Shaping a helical minibinder against GrlR

The surface that the binder covers on GrlR, a negative regulator of bacterial type III secretion, is built mainly from β-strands. It combines aliphatic side chains and glycines with tyrosines, charged residues and the end of the chain. The binder is a 63-residue protein of three helices, the first two of which face the target.

Target sequence: MYEGLWTVEFISEMNRTGKGVIILTKDGRLLGGDSGYYYSGTYNIANDNKISGQVLVIRYNPNAMSVLGDKNNFKLYFTGQIDNLHLSATAKTQEMPQYTMKIIANRKADF

Starting binder: SDLERAFFKYLIRYLETIVEEKDEEKREKKLKKALKLFSEFKEADNKERKEKLVEKLAEAINS

Folding the sequences together gives this model.
């Protein structure tokens, strides 16, 4: 019962932040975006409320800069915890797996 | 692609209107519309259909 609209905040290790919105669907799809990038990916929730997934992040605003640098697209892998109101996760890229980004999300609407 | 980029540009603007919507029933209706349009866009098999979906989404933002 985690499908719905979520607001999300990204926090890098360099204390750079960003905000966006995401939709989680019943069939395990993730989509969303912020003022510069859109996200398309998948998620899975394990029995102990652990969430994991992968997300393709693609620039659509040519003037945008992400918290992860100046790239046209990149793939994030995330793991964390989720309940019916809150999501807390860490994310990494394949290119720089030693750097992490923290994700905090809050549910705003469901079905 | 350019159509995918355009579609998600409008989708994100539409989602922002949902975050700002205080009426719970209106939020739910907008969210269902967003999910329906996203599903139709991913399943569309030609450029013309995708273009119509971008137009529908742009109209939804302005309504």
């Amino acid at each position: 019962m985690y499908e719905g609209l979520w607001t999300v905040e990204f926090i890098s290790e360099m204390n750079r932040t960003g905000k966006g919105v995401i939709i989680l669907t019943k069939d395990g799809r993730l989509l969303g975006g912020d003022s510069g990038y859109y996200y398309s990916g998948t998620y899975n929730i394990a029995n102990d409320n652990k969430i994991s997934g992968q997300v393709l992040v693609i620039r659509y605003n040519p003037n945008a800069m992400s918290v992860l640098g100046d790239k046209n697209n990149f793939k994030l892998y995330f793991t964390g915890q989720i309940d019916n109101l809150h999501l807390s996760a860490t994310a990494k890229t394949q290119e720089m797996p030693q750097y992490t980004m923290k994700i905090i999300a809050n549910r705003k609407a469901d079905f | 692609s350019d159509l995918e980029r355009a579609f998600f540009k409008y989708l994100i603007r539409y989602l922002e209107t949902i975050v700002e919507e205080k009426d719970e029933e209106k939020r739910e209706k907008k969210l269902k519309k967003a999910l329906k349009l996203f599903s139709e866009f991913k399943e569309a098999d030609n450029k013309e259909r995708k273009e119509k979906l971008v137009e529908k989404l742009a109209e939804a933002i302005n309504s």

All structures here are models, and computation, not experiment, decides whether a replacement strengthens, weakens or maintains binding. Each design is made from the best one so far, called the reference, and compared with it. Replacements are always in the binder.

The first design, K47→A, leaves predicted affinity about the same. Position 47 lies in helix 3, where neither lysine nor alanine makes steady contact with GrlR. Binder E4 loses its contact with target Y38 at no evident cost, and the starting design remains the reference.

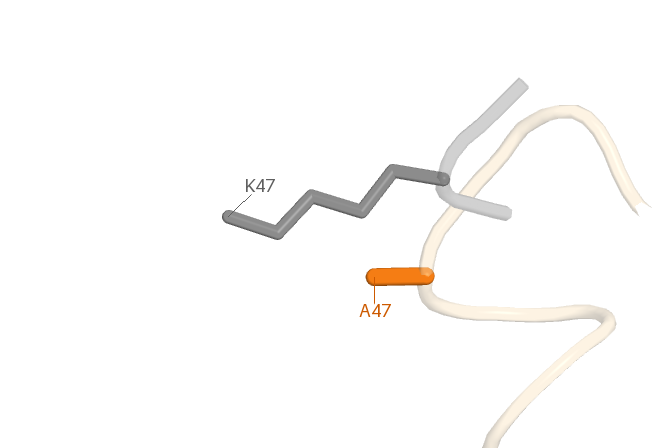
K47→A, with no target residue near enough to draw; close-ups show the old side chain in gray, the new one in orange and target residues in blue. Each close-up shows one of several predicted models, with close polar atoms joined by dashes; only those that persist from model to model count as bonds in the text.

With L15→V, predicted affinity falls. In the reference, this helix 1 leucine rests against target V21 and I23, whereas the valine design cannot be placed reliably. Valine is shorter and branches next to the backbone, so it probably fills this hydrophobic site less well.

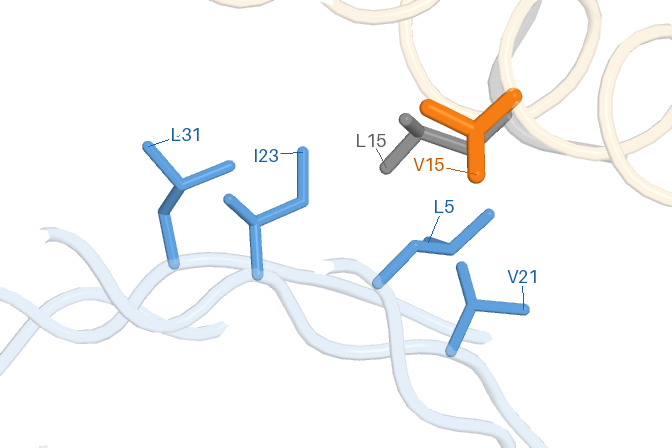
L15→V beside target L5, V21, I23 and L31.

K9→H makes little difference to predicted affinity. Lysine at this helix 1 position lies against target Y60, and histidine does too, apparently substituting its ring for the lysine chain. The reference keeps K9.

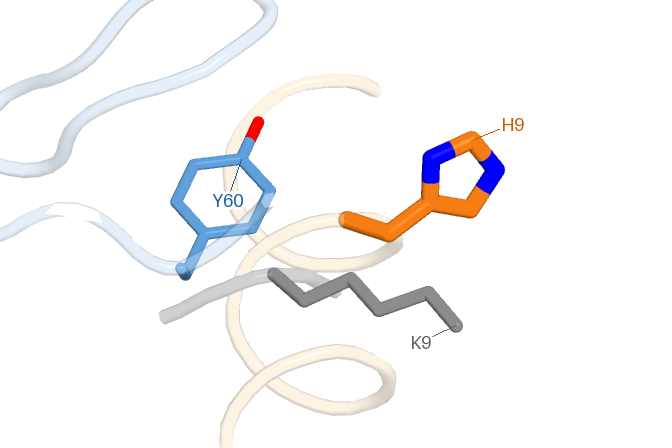
K9→H and target Y60.

Predicted affinity falls with L15→R. The leucine's contacts with target V21 and I23 give way to an uncertain binding arrangement, plausibly because arginine brings a long, charged group into nonpolar surroundings. Together with the valine result, this suggests that both shape and hydrophobicity matter here.

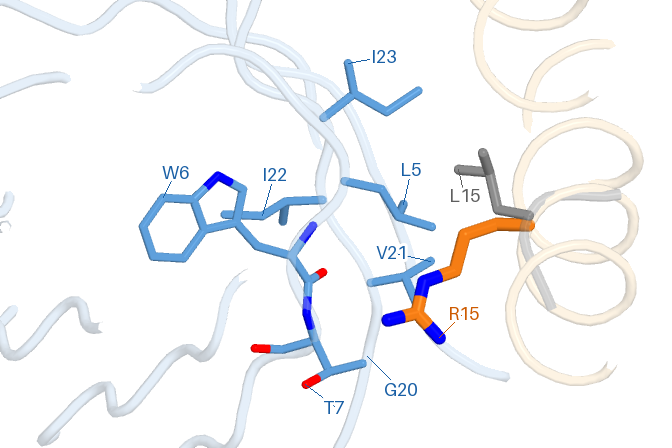
L15→R, laid onto the earlier pose, with target residues including L5, T7, V21 and I23.

L35→F lowers predicted affinity. This helix 2 leucine touches target I23 and F111, and with phenylalanine the model finds no dependable fit. Both side chains are hydrophobic, so the likely difficulty is the bulk and rigidity of the ring.

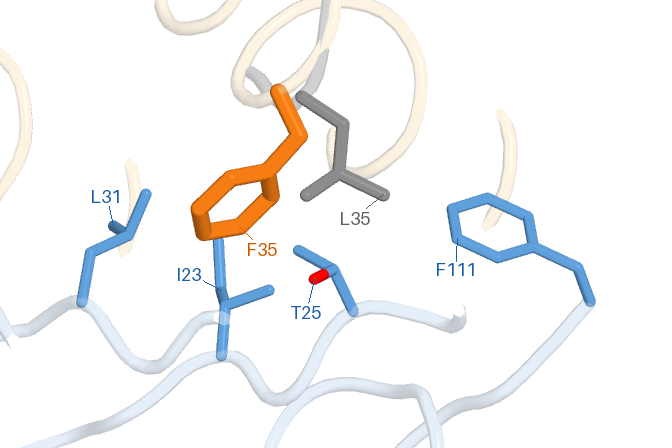
L35→F, laid onto the earlier pose, with target I23, T25, L31 and F111.

Under K32→R, predicted affinity holds steady. The helix 2 lysine has no persistent partner, and arginine only grazes target F111. Contacts between binder E4 and target Y38 and between binder L31 and target A109 disappear. The replacement is not retained.

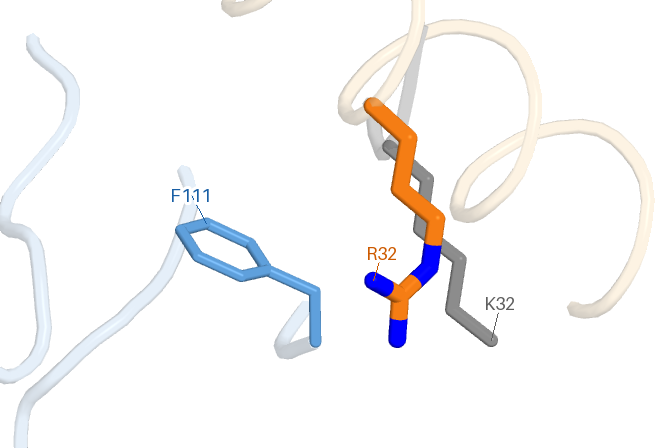
K32→R near target F111.

V19→I leaves predicted affinity essentially unchanged. Valine in helix 1 meets target T7, and the larger isoleucine also reaches target L5 and K108, while binder L31 loses touch with target A109. A broader contact need not bring a net gain, and the reference keeps valine.

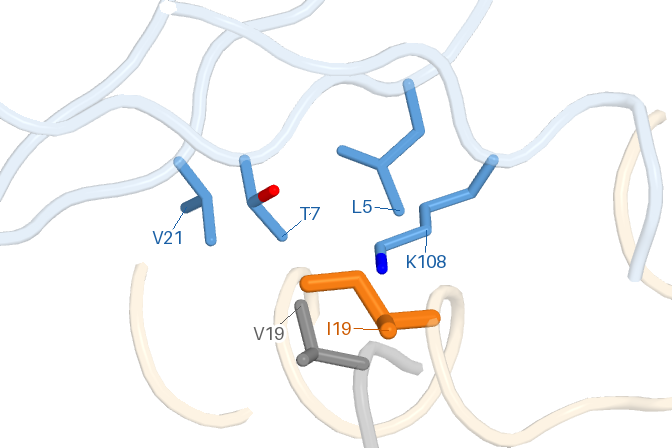
V19→I with target L5, T7, V21 and K108.

For F8→I, predicted affinity falls. Phenylalanine in helix 1 leans on target Y38, but the isoleucine design has no well-defined position on GrlR. Isoleucine's branching near the backbone may fit poorly against the tyrosine; this result alone does not show that a ring is required.

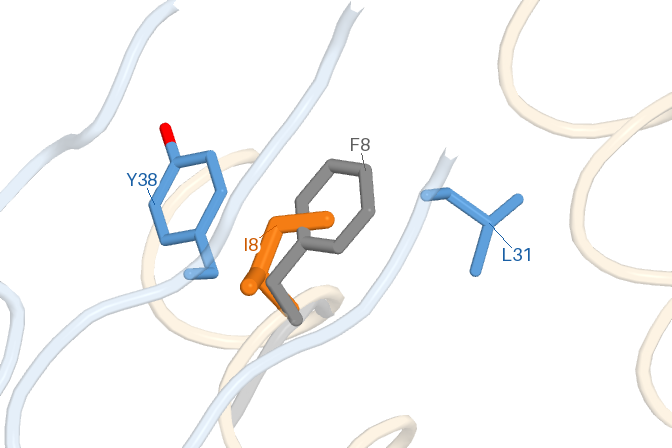
F8→I, laid onto the earlier pose, with target L31 and Y38.

The replacement L11→V reduces predicted affinity. This helix 1 leucine only brushes target L31, yet with valine the complex cannot be modelled with confidence. So light a contact hardly explains the loss. Leucine may instead support the binder's own fold, since valine is shorter and less favorable in a helix.

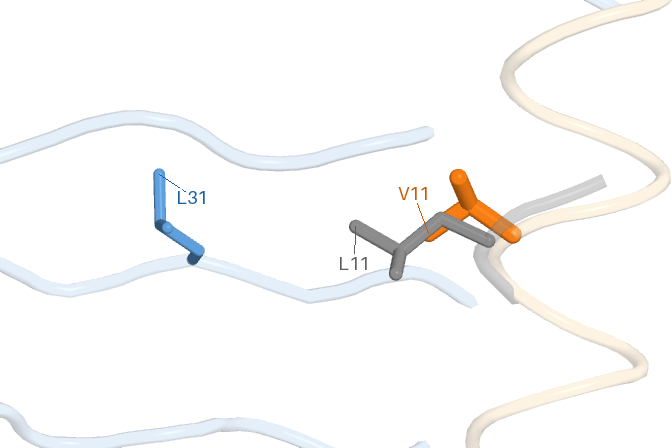
L11→V near target L31.

Predicted affinity falls with K9→L. Lysine lies along target Y60, while the leucine design yields no trustworthy arrangement. Because histidine is tolerated, a full positive charge is probably unnecessary, and the position may simply prefer a side chain with some polar character.

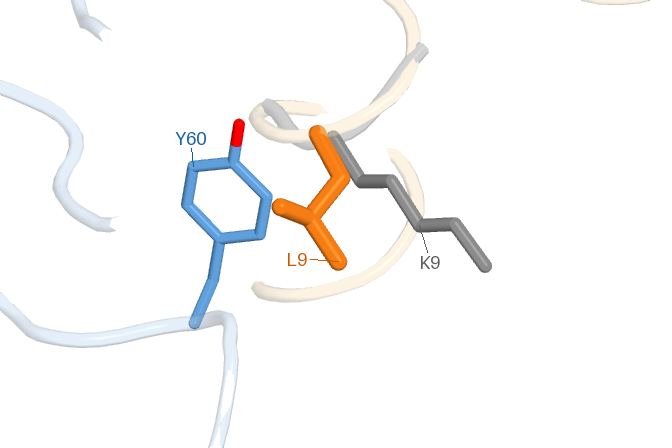
K9→L, laid onto the earlier pose, with target Y60.

With S39→D, predicted affinity rises. Serine at this helix 2 position has no steady contact with GrlR, but aspartate forms a salt bridge with target R29. The gain most likely comes from pairing a negative carboxylate with the positive arginine. This design becomes the reference.

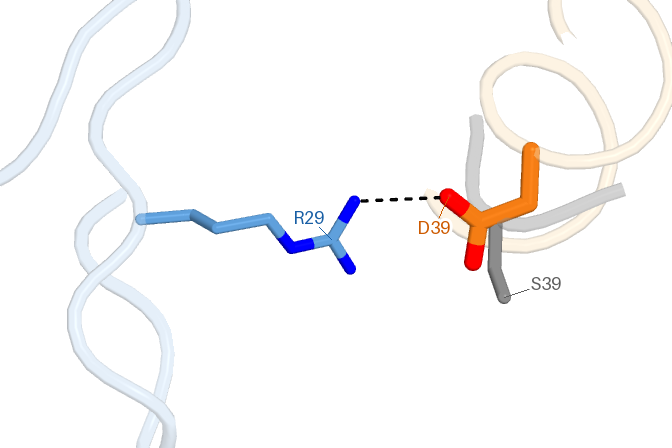
S39→D and target R29.

R13→E has no appreciable effect on predicted affinity. Neither side chain at this helix 1 position engages the target consistently, which probably explains why reversing the charge matters so little. Binder L15 loses a contact with target L5, and the reference stays as it is.

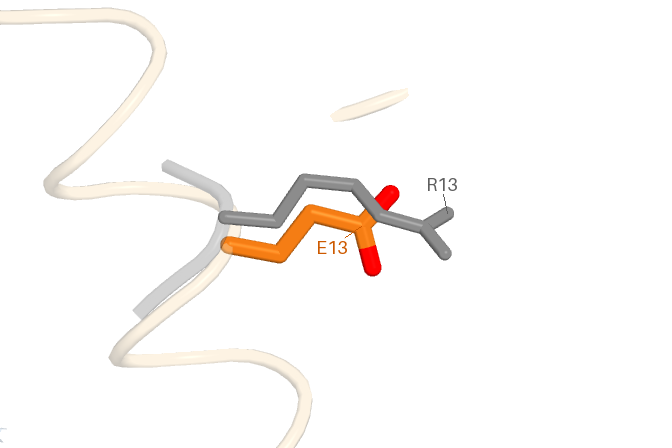
R13→E, with no target residue close enough to draw.

F38→Y produces a large rise in predicted affinity. Both rings pack against target L31 from helix 2, and elsewhere binder I12 gains a contact with target Y60. The added hydroxyl might suit a partly exposed site, but no hydrogen bond is identified, and the contacts do not explain the size of the gain. The new reference carries Y38 along with D39.

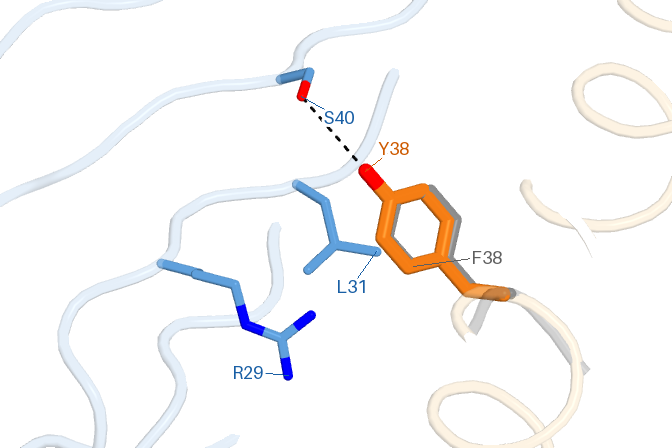
F38→Y with target R29, L31 and S40.

After L31→I, predicted affinity is much as before. The binder's helix 2 leucine touches target G4, L5, I23, A109 and F111, whereas isoleucine keeps only G4 and I23. Binder L15 also loses target L5, and binder K32 and L35 lose target F111. The contacts do not explain why this thinner packing costs so little. Leucine stays in the reference.

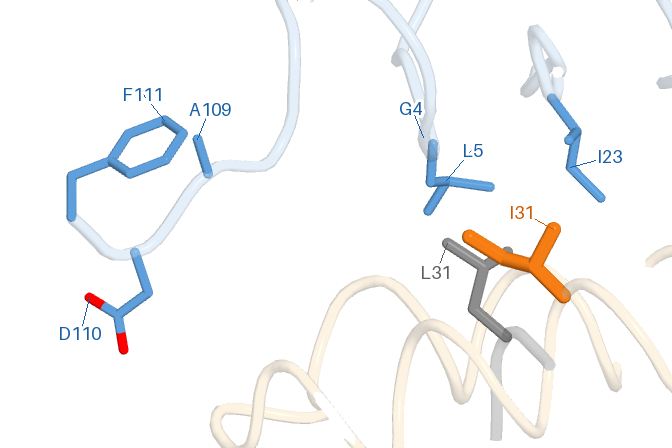
Binder L31→I among target G4, L5, I23, A109, D110 and F111.

L35→Y brings a large fall in predicted affinity. In the current reference, the leucine sits against target T25 and F111. Tyrosine touches target I23, T25, R29 and L31 but gives up F111, while binder I12 loses target G32 and binder L31 loses target L5 and A109. As with phenylalanine, the ring seems too large for the site, and here it appears to disturb packing along both helices.

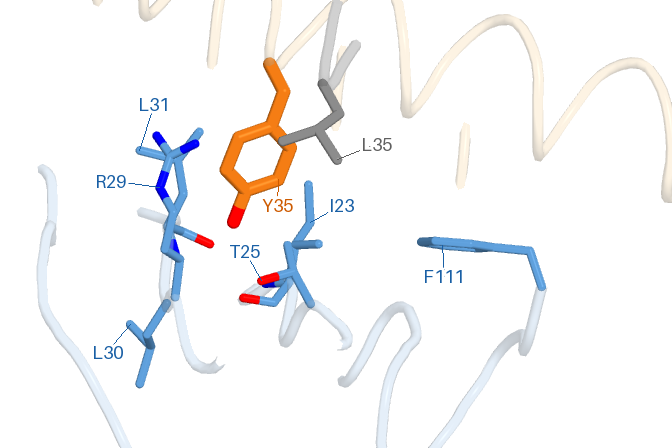
L35→Y with target residues including I23, T25, R29, L31 and F111.

Predicted affinity falls sharply with I18→D. Isoleucine in helix 1 covers target L5, and the aspartate design settles into no convincing complex. A short, charged side chain presumably forfeits that hydrophobic contact and is costly to shield from water.

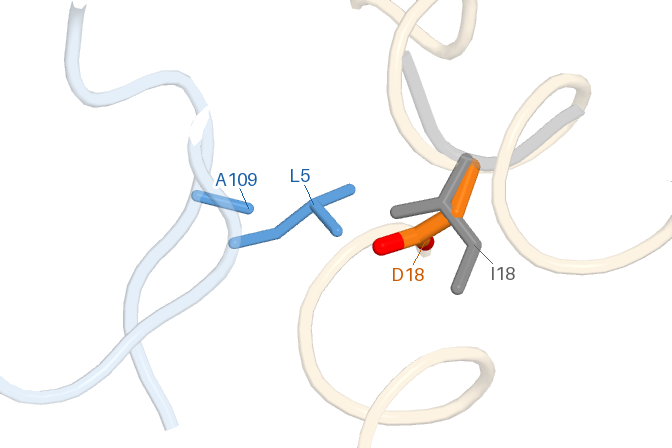
I18→D, laid onto the earlier pose, with target L5 and A109.

With K9→H + E28→R + K32→R, predicted affinity rises by a large margin. In helix 2, E28 touches target F111; R28 keeps that contact and adds packing and a salt bridge with target D110. R32 preserves the contact that K32 makes with target F111 in the reference, and adds a hydrogen bond to that residue's backbone. In helix 1, H9 meets target Y60 more lightly than lysine does, while binder F8 gains a contact with that tyrosine and binder I12 loses one.

Two arginines make chemical sense beside an aspartate and the negatively charged end of the target sequence. K9→H and K32→R are each neutral on the starting design, which makes R28 a tempting explanation, but it is never tested alone and the replacements may cooperate. All three enter the reference.

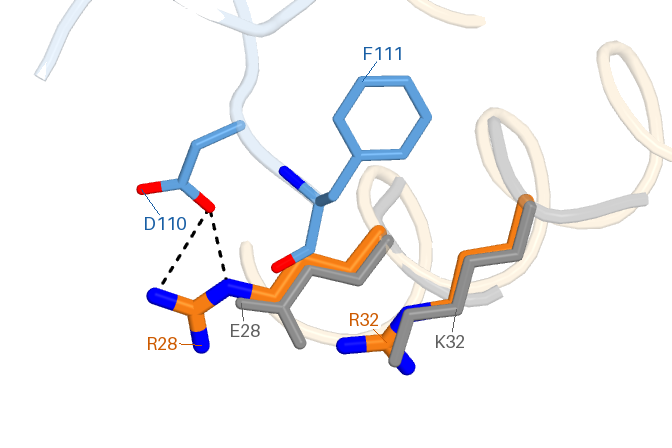
E28→R and K32→R with target D110 and F111.

For R5→N + F8→N + E24→K, predicted affinity rises. In helix 1, N5 takes over the arginine's contact with target Y60, and N8 keeps the phenylalanine's contact with target Y38 but not with Y60. Binder H9 now packs against target Y60, and binder I12 gains target Y38 and Y60. In helix 2, E24 lies close to the similarly charged target D110, whereas K24 has no steady partner.

Relief of that repulsion may help, and the smaller asparagines may let helix 1 settle against the tyrosines, but the contributions cannot be separated. Position 8 evidently can do without a ring, at least in this combination. All three replacements are kept.

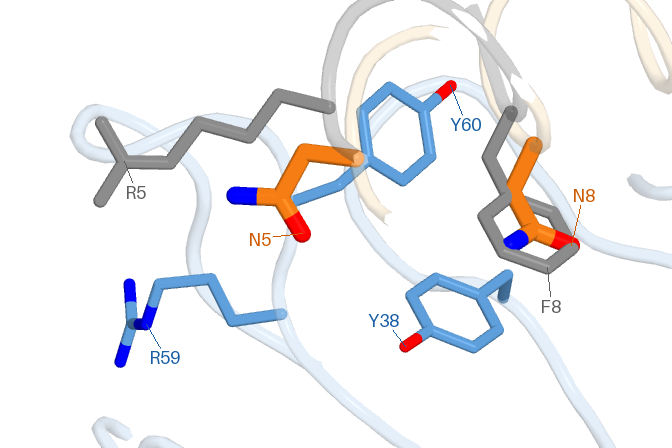
R5→N and F8→N with target Y38, R59 and Y60.

This design is the best overall, with a confidently modelled interface and a predicted affinity far above that of the start. It carries R5→N + F8→N + K9→H + E24→K + E28→R + K32→R + F38→Y + S39→D.

Final binder: SDLENAFNHYLIRYLETIVEEKDKEKRRKKLRKALKLYDEFKEADNKERKEKLVEKLAEAINS

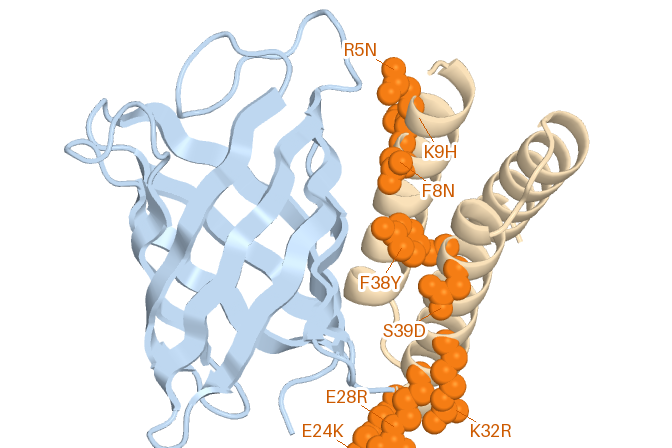
The whole final complex, with the target in pale blue, the binder in pale orange and side chains that differ from the start as orange spheres.

The predictions favor a binder that covers GrlR's hydrophobic strands with closely fitting aliphatic side chains. Binder L15 sits on target L5, V21 and I23, binder I18 on target L5, and binder L35 on target T25 and F111. Binder I12, retained throughout, spans target G32, G33, D34, Y38 and Y60. Leucine is preferred to valine at binder position 11, while positions 19 and 31 tolerate isoleucine. At binder position 38, against target L31, tyrosine is strongly preferred to phenylalanine.

Around this core, the predictions favor complementary charges: aspartate at binder position 39 for target R29 and, as part of a combined change, arginines at 28 and 32 for target D110 and F111. The best design also removes the acid at 24 and presents polar N5, N8 and H9 to target Y38 and Y60, although their individual benefits are unproven. The choices to avoid, on the same computed evidence, are aromatic rings at binder position 35, arginine at 15, aspartate at 18, valine at 11 or 15, isoleucine at 8 and leucine at 9.